The target was an acyl-CoA thioesterase from Pseudomonadota, or possibly one domain of it. Enzymes of this family hydrolyse acyl-CoA thioesters.

Target sequence: MTTASKAPFRAEKLIRFHHCDPAGIVFYPQYFVLFHELLEDWFDRGLGIDYAEFVSRERRGLPTAHIDCDFVAPSKIGDTVEMRLAVRRIGNSSLTLDVLVHAGEELRVTARQVLVLISLEDGSVLPIPPALRRRFALYQQPETPAAGARAERARPSLPRRRP

Starting minibinder: MARELLLRRLAEVFGKIRDKDISRIEVERRPKDDGAEIIITLYYKRDGKNFVITVTVDGDTDRVTVDDDDDSDPLDDFDFLQFFAFFFLFFFS

The predicted pose of the binder on its target:
């Protein structure tokens, strides 16, 4: 028996004109599109699950319940970045992913995303089936201190609204 | 709401939010009766100080509220529709 992790799942992305503002810097909402493409690639190439069939035939979805994202350094048009995906936690119906975006050894973006398995027939929350849970678990990895510490340091502490 | 009005508002919000030095975004989707409430928290810096924009979207009514804790450069209620369009694809699919 082996418990060796396959994490992280890796995918390269070329930063193209349409990702960027007029100065050639990635406009930060475009990273959320890249995160979704990474999820689809992970299903297809990592998990061996046809993502299109998962949605269209099996009628299941993984909408995001939560995401936090730190933009550590800008990415520019023409950069090739490597996106790295690891499973942090597998709940009864939820999946927590950590995503890192690197250019070479330079960290550009970190993100933590919580997805929930649902039926696309009626929107109900579904328990993760054992077979799917086992595939997710192949990519489970201990949390890195840098990702956690970064998220904590990015938060302002100055609420302004009166209750 | 007409689609043309939404697209025009997205263009206006895109310009205003792009000018902020955004360092961190948090998005949370909270279920509601027949829809969802989305809370978007954007963290940015100006003149070495940290600021927060909180955007609340009521999916039932398409109502949008924006609270920017920077009194000297506030955003109006329409500055975030670009984020709604991007997050709509991820949170309601």
């Amino acid at each position: 028996m082996t418990t060796a992790s396959k994490a992280p799942f890796r995918a390269e992305k070329l930063i193209r004109f349409h990702h960027c503002d007029p100065a050639g810097i990635v406009f930060y909402p475009q990273y959320f599109v890249l995160f979704h493409e990474l999820l689809e690639d992970w299903f297809d190439r990592g998990l061996g699950i046809d993502y299109a069939e998962f949605v269209s035939r099996e009628r299941r979805g993984l909408p995001t319940a939560h995401i936090d994202c730190d933009f550590v350094a800008p990415s520019k048009i023409g950069d090739t970045v490597e996106m790295r995906l690891a499973v942090r936690r597998i709940g009864n119906s939820s999946l927590t992913l950590d995503v890192l975006v690197h250019a070479g050894e330079e960290l550009r973006v970190t993100a933590r995303q919580v997805l929930v398995l649902i039926s696309l027939e009626d929107g109900s929350v579904l328990p993760i089936p054992p077979a799917l849970r086992r595939r997710f678990a192949l990519y489970q990895q201990p949390e890195t201190p840098a990702a956690g510490a970064r998220a904590e340091r990015a938060r302002p502490s100055l609420p302004r609204r009166r209750p | 709401m007409a689609r043309e009005l939404l697209l025009r508002r997205l263009a206006e919000v895109f310009g205003k939010i792009r000018d902020k030095d955004i360092s961190r975004i948090e998005v949370e989707r909270r279920p509601k009766d027949d829809g969802a409430e989305i809370i978007i928290t954007l963290y940015y810096k100006r003149d070495g100080k940290n600021f927060v924009i909180t955007v609340t979207v009521d999916g039932d009514t398409d109502r949008v509220t924006v609270d920017d804790d920077d009194d000297s450069d506030p955003l109006d209620d329409f500055d975030f529709l670009q984020f709604f369009a991007f997050f709509f694809l991820f949170f309601f699919s």

The site combined a target strand running from Ala65 to Phe71, a neighbouring loop and helix bearing Asp21, Phe27, Tyr28 and Phe32, and the proline- and arginine-rich tail. The starting binder paired its first strand with the target's and laid its second helix against the target helix. All structures and outcomes here were computed by a structure prediction model, and none was measured. Each swap was made in the binder and compared with the parent sequence, meaning the best design up to that point.

## Trial 1: Arg24

Arg24→Leu scored below the parent sequence. From the binder's first strand, the arginine had formed salt bridges with target Asp68 and Asp70. Leucine cannot pair with carboxylates, which may be why the model found no reliable placement for the variant.

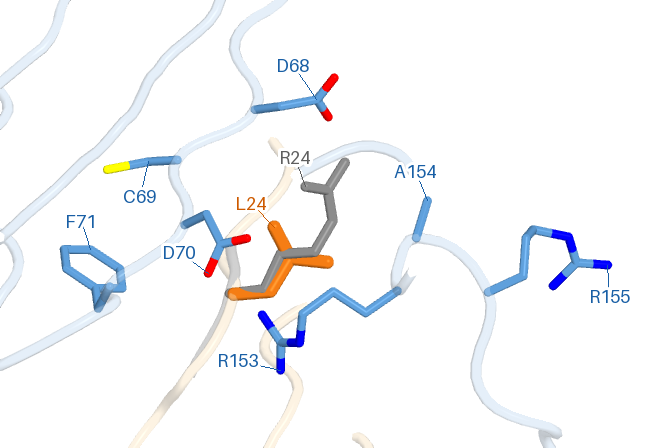
Arg24→Leu near target Asp68 and Asp70, with the old side chain gray, the new one orange and target residues blue. In every panel, a dashed line is a polar contact in that particular model; some don't hold up in repeat predictions, and the text doesn't count them.

## Trial 2: Tyr43

Tyr43→Glu left predicted affinity about the same. The tyrosine, on the second strand, had rested against target Pro156. Glutamate made no lasting contact, but the binder shifted and its Glu26 gained a hydrogen bond to target His66. The proline contact seemed dispensable, or at least replaceable.

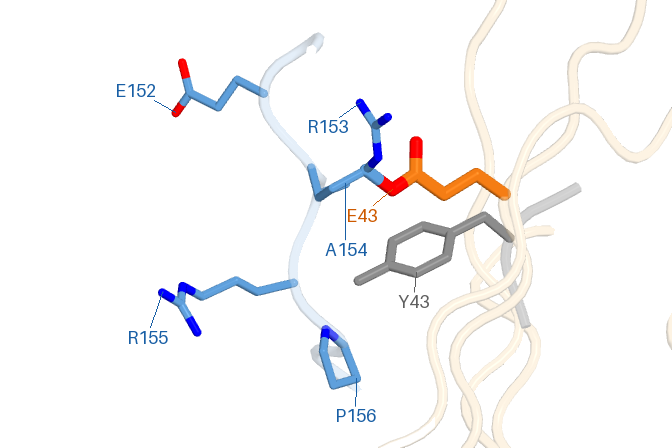
Tyr43→Glu beside target Arg155 and Pro156.

## Trial 3: Tyr43 and Phe90

Tyr43→Met/Phe90→His scored level with the parent sequence. Position 43 again let go of target Pro156, and position 90, in the second helix, lost target Val33. As the binder moved, its Phe87 picked up that valine, perhaps compensating.

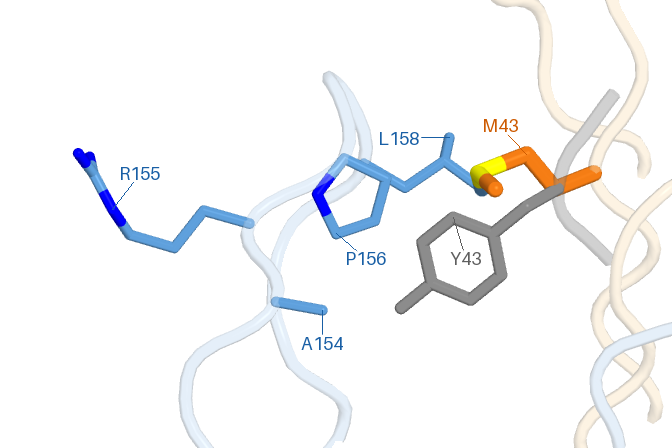
Tyr43→Met near target Pro156 and Leu158.

## Trial 4: Phe14, Ile17, Phe51 and Asp69

Phe14→Leu/Ile17→Val/Phe51→Lys/Asp69→Pro made no real difference to predicted binding. Despite a shift in pose, leucine in the first helix kept the old hydrophobic contact with target Phe27. The other positions had no consistent hold on the target before or after.

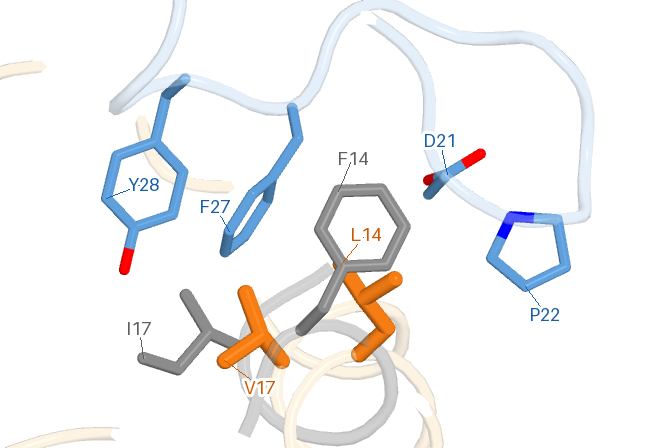
Phe14→Leu/Ile17→Val near target Phe27 and Tyr28, with the old binder laid onto the new pose.

## Trial 5: Asp19

Asp19→Asn made the binder far more likely to bind, by the model. The aspartate, in the loop before the first strand, had made no stable contact. Asparagine hydrogen-bonded to target Asp21 and the backbone of Val26 and Tyr28, and lay against Phe27. The binder repositioned, and its Phe14 left that ring.

The two side chains are nearly the same size, but aspartate would repel target Asp21, whereas the neutral amide can both donate and accept hydrogen bonds. That probably let the loop settle in. Asn19 was carried forward.

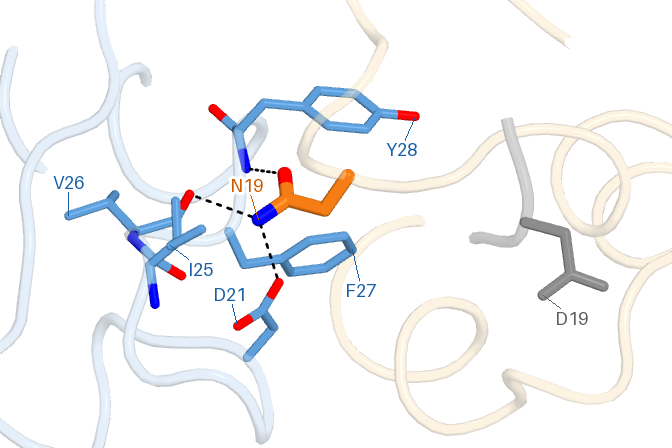
Asp19→Asn among target Asp21, Val26, Phe27 and Tyr28, with the old binder laid onto the new pose.

## Trial 6: Asn19, Arg24, Arg29 and Val52

Asn19→Phe/Arg24→Lys/Arg29→Glu/Val52→Asn was predicted to impair binding severely. No trustworthy complex emerged. Phenylalanine cannot reproduce the Asn19 hydrogen bonds, making it a natural suspect. However, the swaps also altered the residues facing target Asp68 and Asp70, Ala65, and Pro156, so the blame could not be assigned.

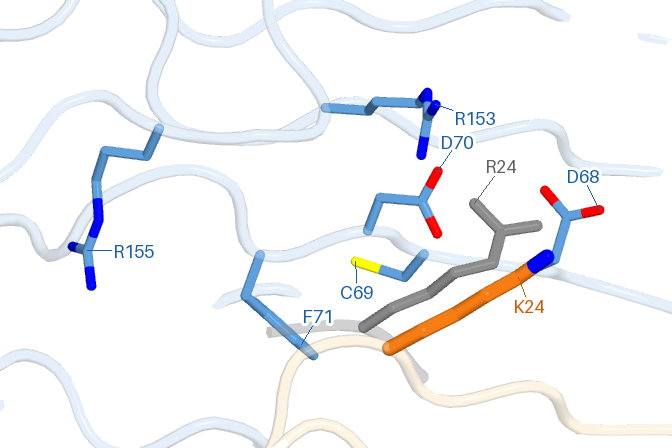
Arg24→Lys beside target Asp68 and Asp70.

## Trial 7: Arg24, Arg29, Phe80 and Phe87

With Arg24→Leu/Arg29→Thr/Phe80→Leu/Phe87→Asn, predicted affinity was much lower. The model could not settle on a pose. Leu24 had already been costly alone, and here binder Phe87 also lost the ring that had met target Phe32. Arg29 had bonded through its backbone and Phe80 had no firm contact, so their roles were less clear.

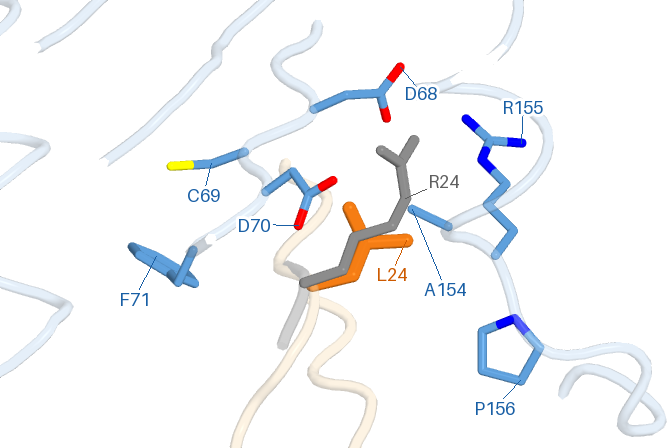
Arg24→Leu near target Asp68, Asp70 and Phe71.

## Trial 8: Arg24, Tyr43, Asp69 and Phe87

Arg24→Pro/Tyr43→Phe/Asp69→Leu/Phe87→Ile scored far below the parent sequence. Again the placement was uncertain. Proline removed the charge facing the target's aspartates, and it tends to distort strands because it is rigid and lacks a backbone NH. Replacing Phe87 may have added to the cost, while binder Tyr43 and Asp69 had only grazed the target's tail.

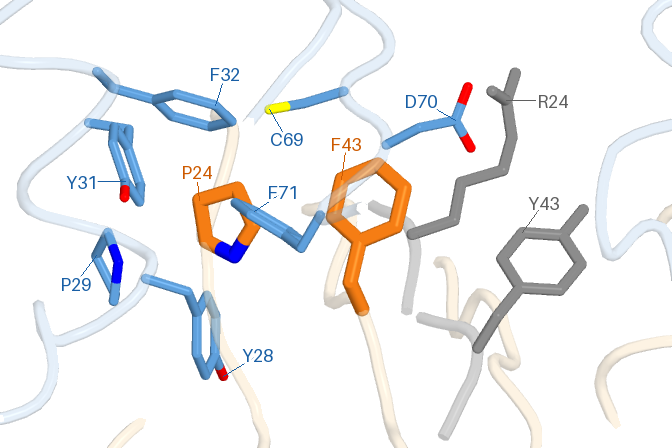
Arg24→Pro/Tyr43→Phe with target Tyr28, Phe32, Asp70 and Phe71, the variant laid onto the earlier design's pose.

## Trial 9: Ser23 and Phe86

Ser23→Arg/Phe86→Ala was predicted to improve binding. Position 23 kept its backbone hydrogen bond to target Phe71. In the second helix, Phe86 had no regular contact in the parent sequence, whereas alanine fitted against target Pro29. Binder Val27 also gained a hydrogen bond to target His66, and binder Gln82 one to the backbone of target His18.

The smaller side chain may have let the helix sit closer, though neither swap was tested alone. Both were kept.

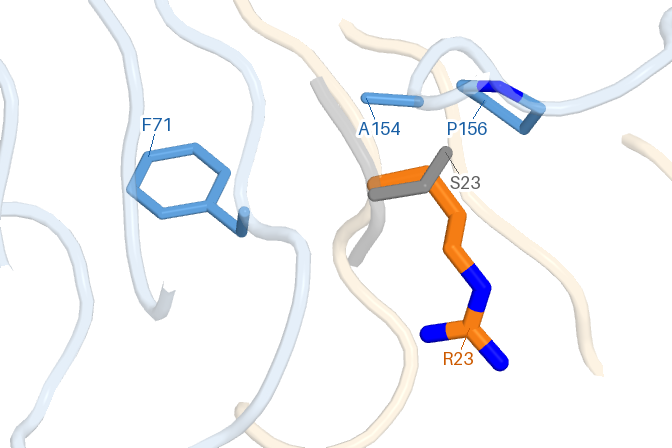
Ser23→Arg near target Phe71 and Pro156.

## Trial 10: Ile17, Phe80, Phe90 and Phe92

Ile17→Val/Phe80→Ala/Phe90→Leu/Phe92→Gly raised predicted affinity. Phe90 had touched target Phe32, Thr64 and Ile67. Leucine traded Ile67 for His36 and added a backbone hydrogen bond with Thr64. Next to it, binder Leu89 reached target His36 and binder Phe91 reached target Phe32.

The other swapped positions had little or no contact, but shedding bulk may have helped the helix end fit, so leucine could not take sole credit. All of these swaps entered the parent sequence.

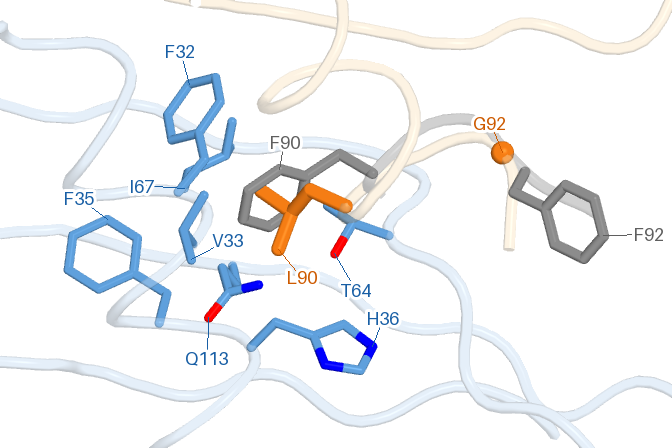
Phe90→Leu/Phe92→Gly near target Phe32, His36, Thr64 and Ile67.

## Trial 11: Arg23 and Phe87

Arg23→Tyr/Phe87→Gln left the design much less likely to bind, by the model. Tyrosine preserved the backbone bond to target Phe71, but polar glutamine lost target Phe32. The pose changed, and binder Phe78, Gln82 and Leu89 all gave up contacts. That pattern suggested a loosened second helix, although Tyr23 could have contributed.

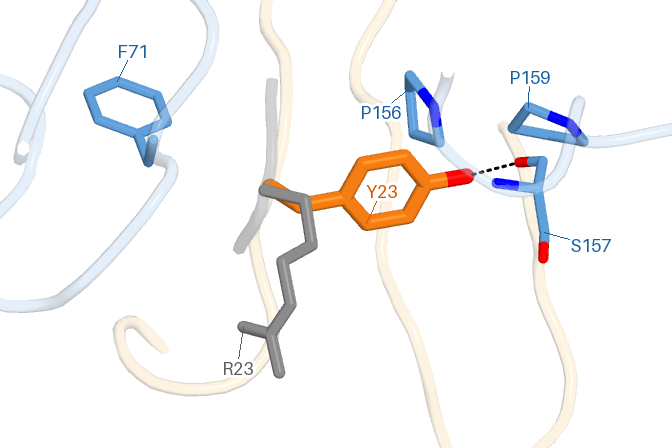
Arg23→Tyr near target Phe71 and Pro156.

## Trial 12: Asn19, Tyr43, Phe87 and Leu90

Predicted affinity fell sharply with Asn19→Phe/Tyr43→Met/Phe87→Leu/Leu90→Ser. Phe19 retained none of the asparagine's contacts, and Met43 left target Pro156. Leu87 and Ser90 still touched target Phe32, but serine lost His36 and the Thr64 backbone bond. In the shifted complex, binder Gln82 and Phe83 also came off target Phe27. Weakening the loop and the helix end together was the likely cause.

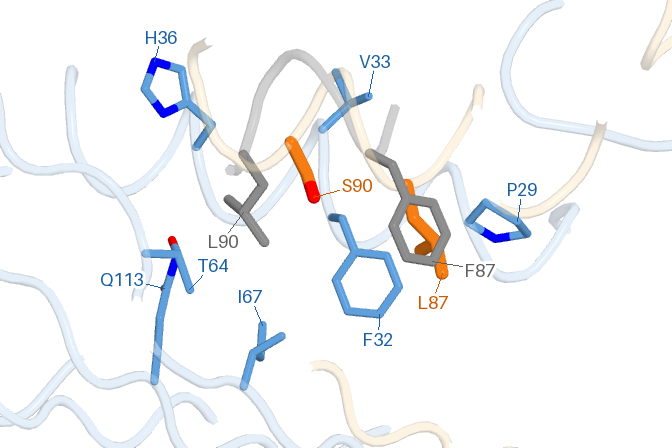
Leu90→Ser/Phe87→Leu around target Phe32, His36 and Thr64.

## Trial 13: Asp79

Asp79→Tyr was predicted to impair binding. The aspartate, just before the second helix, had only brushed target Phe27. Tyrosine covered target Asp21, Pro22 and Phe27, but binder Phe83 lost Phe27 and binder Phe91 lost Phe32. The added ring apparently disturbed packing worth more than its own new contacts.

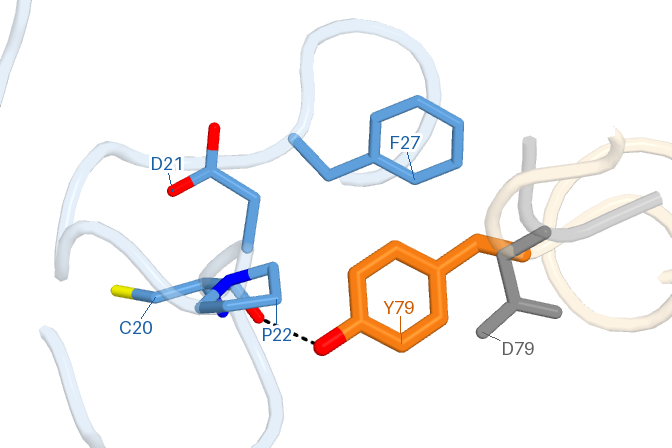
Asp79→Tyr beside target Asp21, Pro22 and Phe27.

## Trial 14: Ile25

Ile25→Met scored about even with the parent sequence. Methionine kept the backbone bond to target Cys69 and the packing against Phe32 and Phe71, and extended to Tyr28. Meanwhile binder Phe87 lost target Phe32. This aromatic patch seemed to accept either aliphatic side chain, and Ile25 stayed.

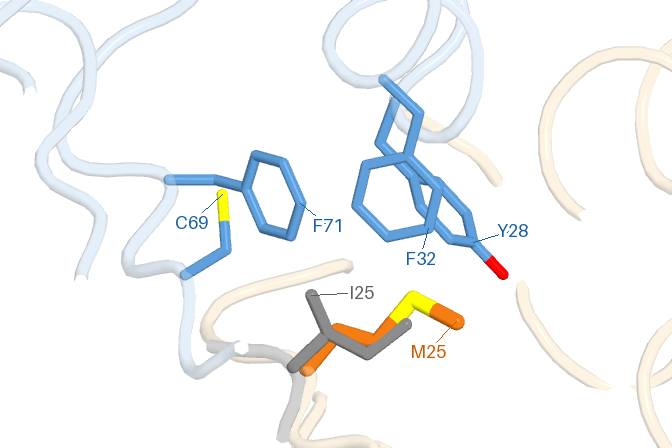
Ile25→Met among target Tyr28, Phe32, Cys69 and Phe71.

## Trial 15: Ile25, Tyr43, Asp67 and Asp68

Ile25→Met/Tyr43→His/Asp67→Ser/Asp68→Leu ranked far below the parent sequence. Met25 behaved as it had alone, pointing to the other swaps or their combination. His43 lost target Pro156, Ser67 lost target Pro159, and position 68 stayed unengaged. The binder moved, with its Phe78 and Gln82 leaving target Phe27. Removing acids near the target's basic tail may have mattered, but the contacts did not establish that.

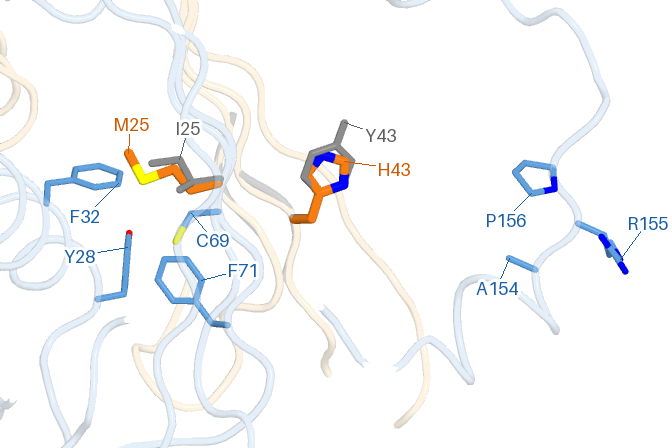
Ile25→Met/Tyr43→His with target Tyr28, Phe32, Phe71 and Pro156.

## Trial 16: Val27, Glu28, Asp67 and Leu90

Val27→Thr/Glu28→Trp/Asp67→Leu/Leu90→Asn lowered predicted affinity. Thr27 preserved the strand pairing, Trp28 lay against target His66, and Leu67 moved from target Pro159 to Arg160. Asn90 exchanged packing on target Phe32 for a hydrogen bond to its backbone, while binder Phe91 lost that ring too. Binder Glu26 also came close to the like-charged target Asp68. The extra hydrogen bonds perhaps failed to repay the lost hydrophobic cover.

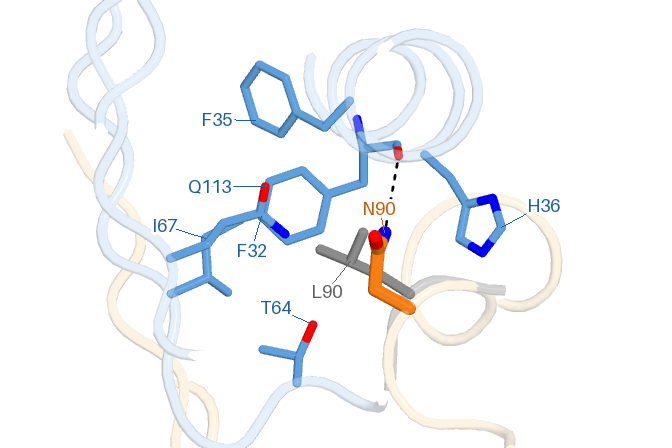
Leu90→Asn near target Phe32, His36 and Thr64.

## Trial 17: Arg24 and Val64

Arg24→Lys/Val64→Ala had essentially no effect on predicted binding. Lysine touched both target aspartates but formed a salt bridge only with Asp68, which binder Glu26 also approached. Val64 had hardly reached target Pro163, so alanine gave up little. Keeping a positive charge at 24 appeared sufficient, suggesting that trial 6 had suffered mainly from its other swaps.

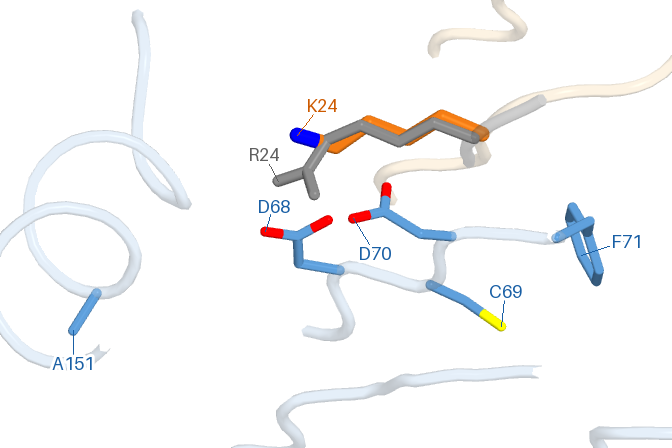
Arg24→Lys beside target Asp68 and Asp70.

## Trial 18: Arg24, Ile25, Glu26 and Val66

Arg24→Tyr/Ile25→Trp/Glu26→Ala/Val66→Glu made the binder far less likely to bind, by the model. Tyr24 lay along the target strand without either salt bridge, and Trp25 spread onto target Tyr28 and Pro29. Ala26 still touched target Asp68, while Glu66 found no partner. The pose shifted, and binder Val27, Phe83 and Leu89 lost packing contacts. Lost charge pairing and crowding by tryptophan were both plausible causes.

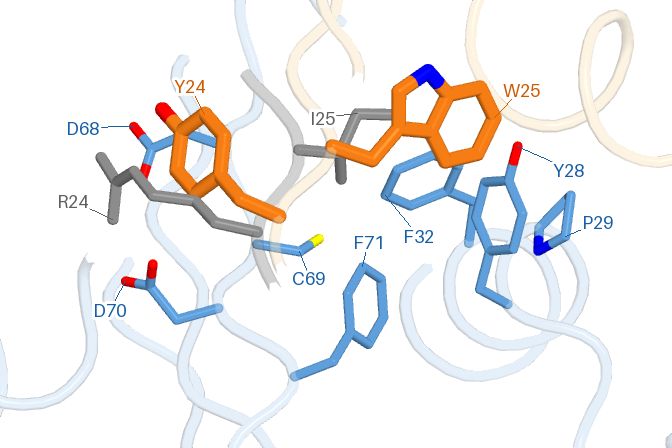
Arg24→Tyr/Ile25→Trp against target Tyr28, Phe32, Asp68, Asp70 and Phe71.

## The final design

The best design came from trial 10 and carried Ile17→Val/Asp19→Asn/Ser23→Arg/Phe80→Ala/Phe86→Ala/Phe90→Leu/Phe92→Gly. It scored far above the starting binder, with a confidently predicted interface.

Final sequence: MARELLLRRLAEVFGKVRNKDIRRIEVERRPKDDGAEIIITLYYKRDGKNFVITVTVDGDTDRVTVDDDDDSDPLDDFDALQFFAAFFLLFGS

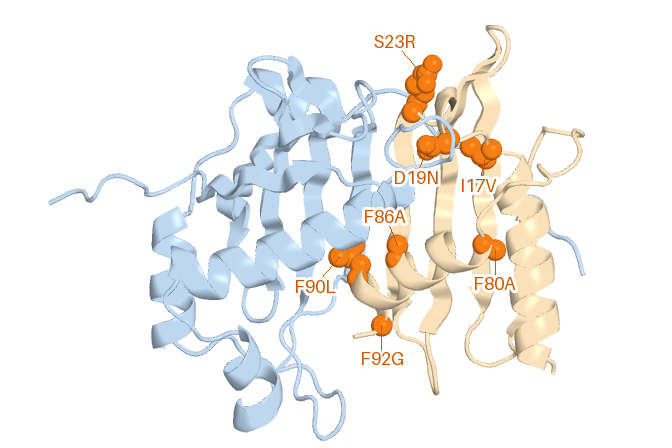
The final complex, with the target pale blue, the binder pale orange and side chains that differ from the start as orange spheres.

## What this target wants

The predictions favored a binder strand paired with the target's through the backbone of positions 23, 25, 27 and 29. Along it, they preferred arginine or lysine at 24, facing target Asp68 and Asp70, and isoleucine or methionine at 25, against target Phe32 and Phe71. The clearest single gain was asparagine at binder position 19, whose small neutral amide bonded to target Asp21 and the nearby backbone.

On the binder's second helix, the model favored hydrophobic cover for the target surface from Phe27 to His36, supplied by Phe83, Phe87, Leu89, Leu90 and Phe91. Alanine at 86 and the hydrogen bond from Gln82 accompanied that fit, though most evidence for this helix came from combined swaps.

The predictions argued against aspartate or phenylalanine at 19, an uncharged residue at 24 and tyrosine at 79. Less certainly, they also disfavored tryptophan at 25 and polar residues at 87 or 90 once the helix was seated.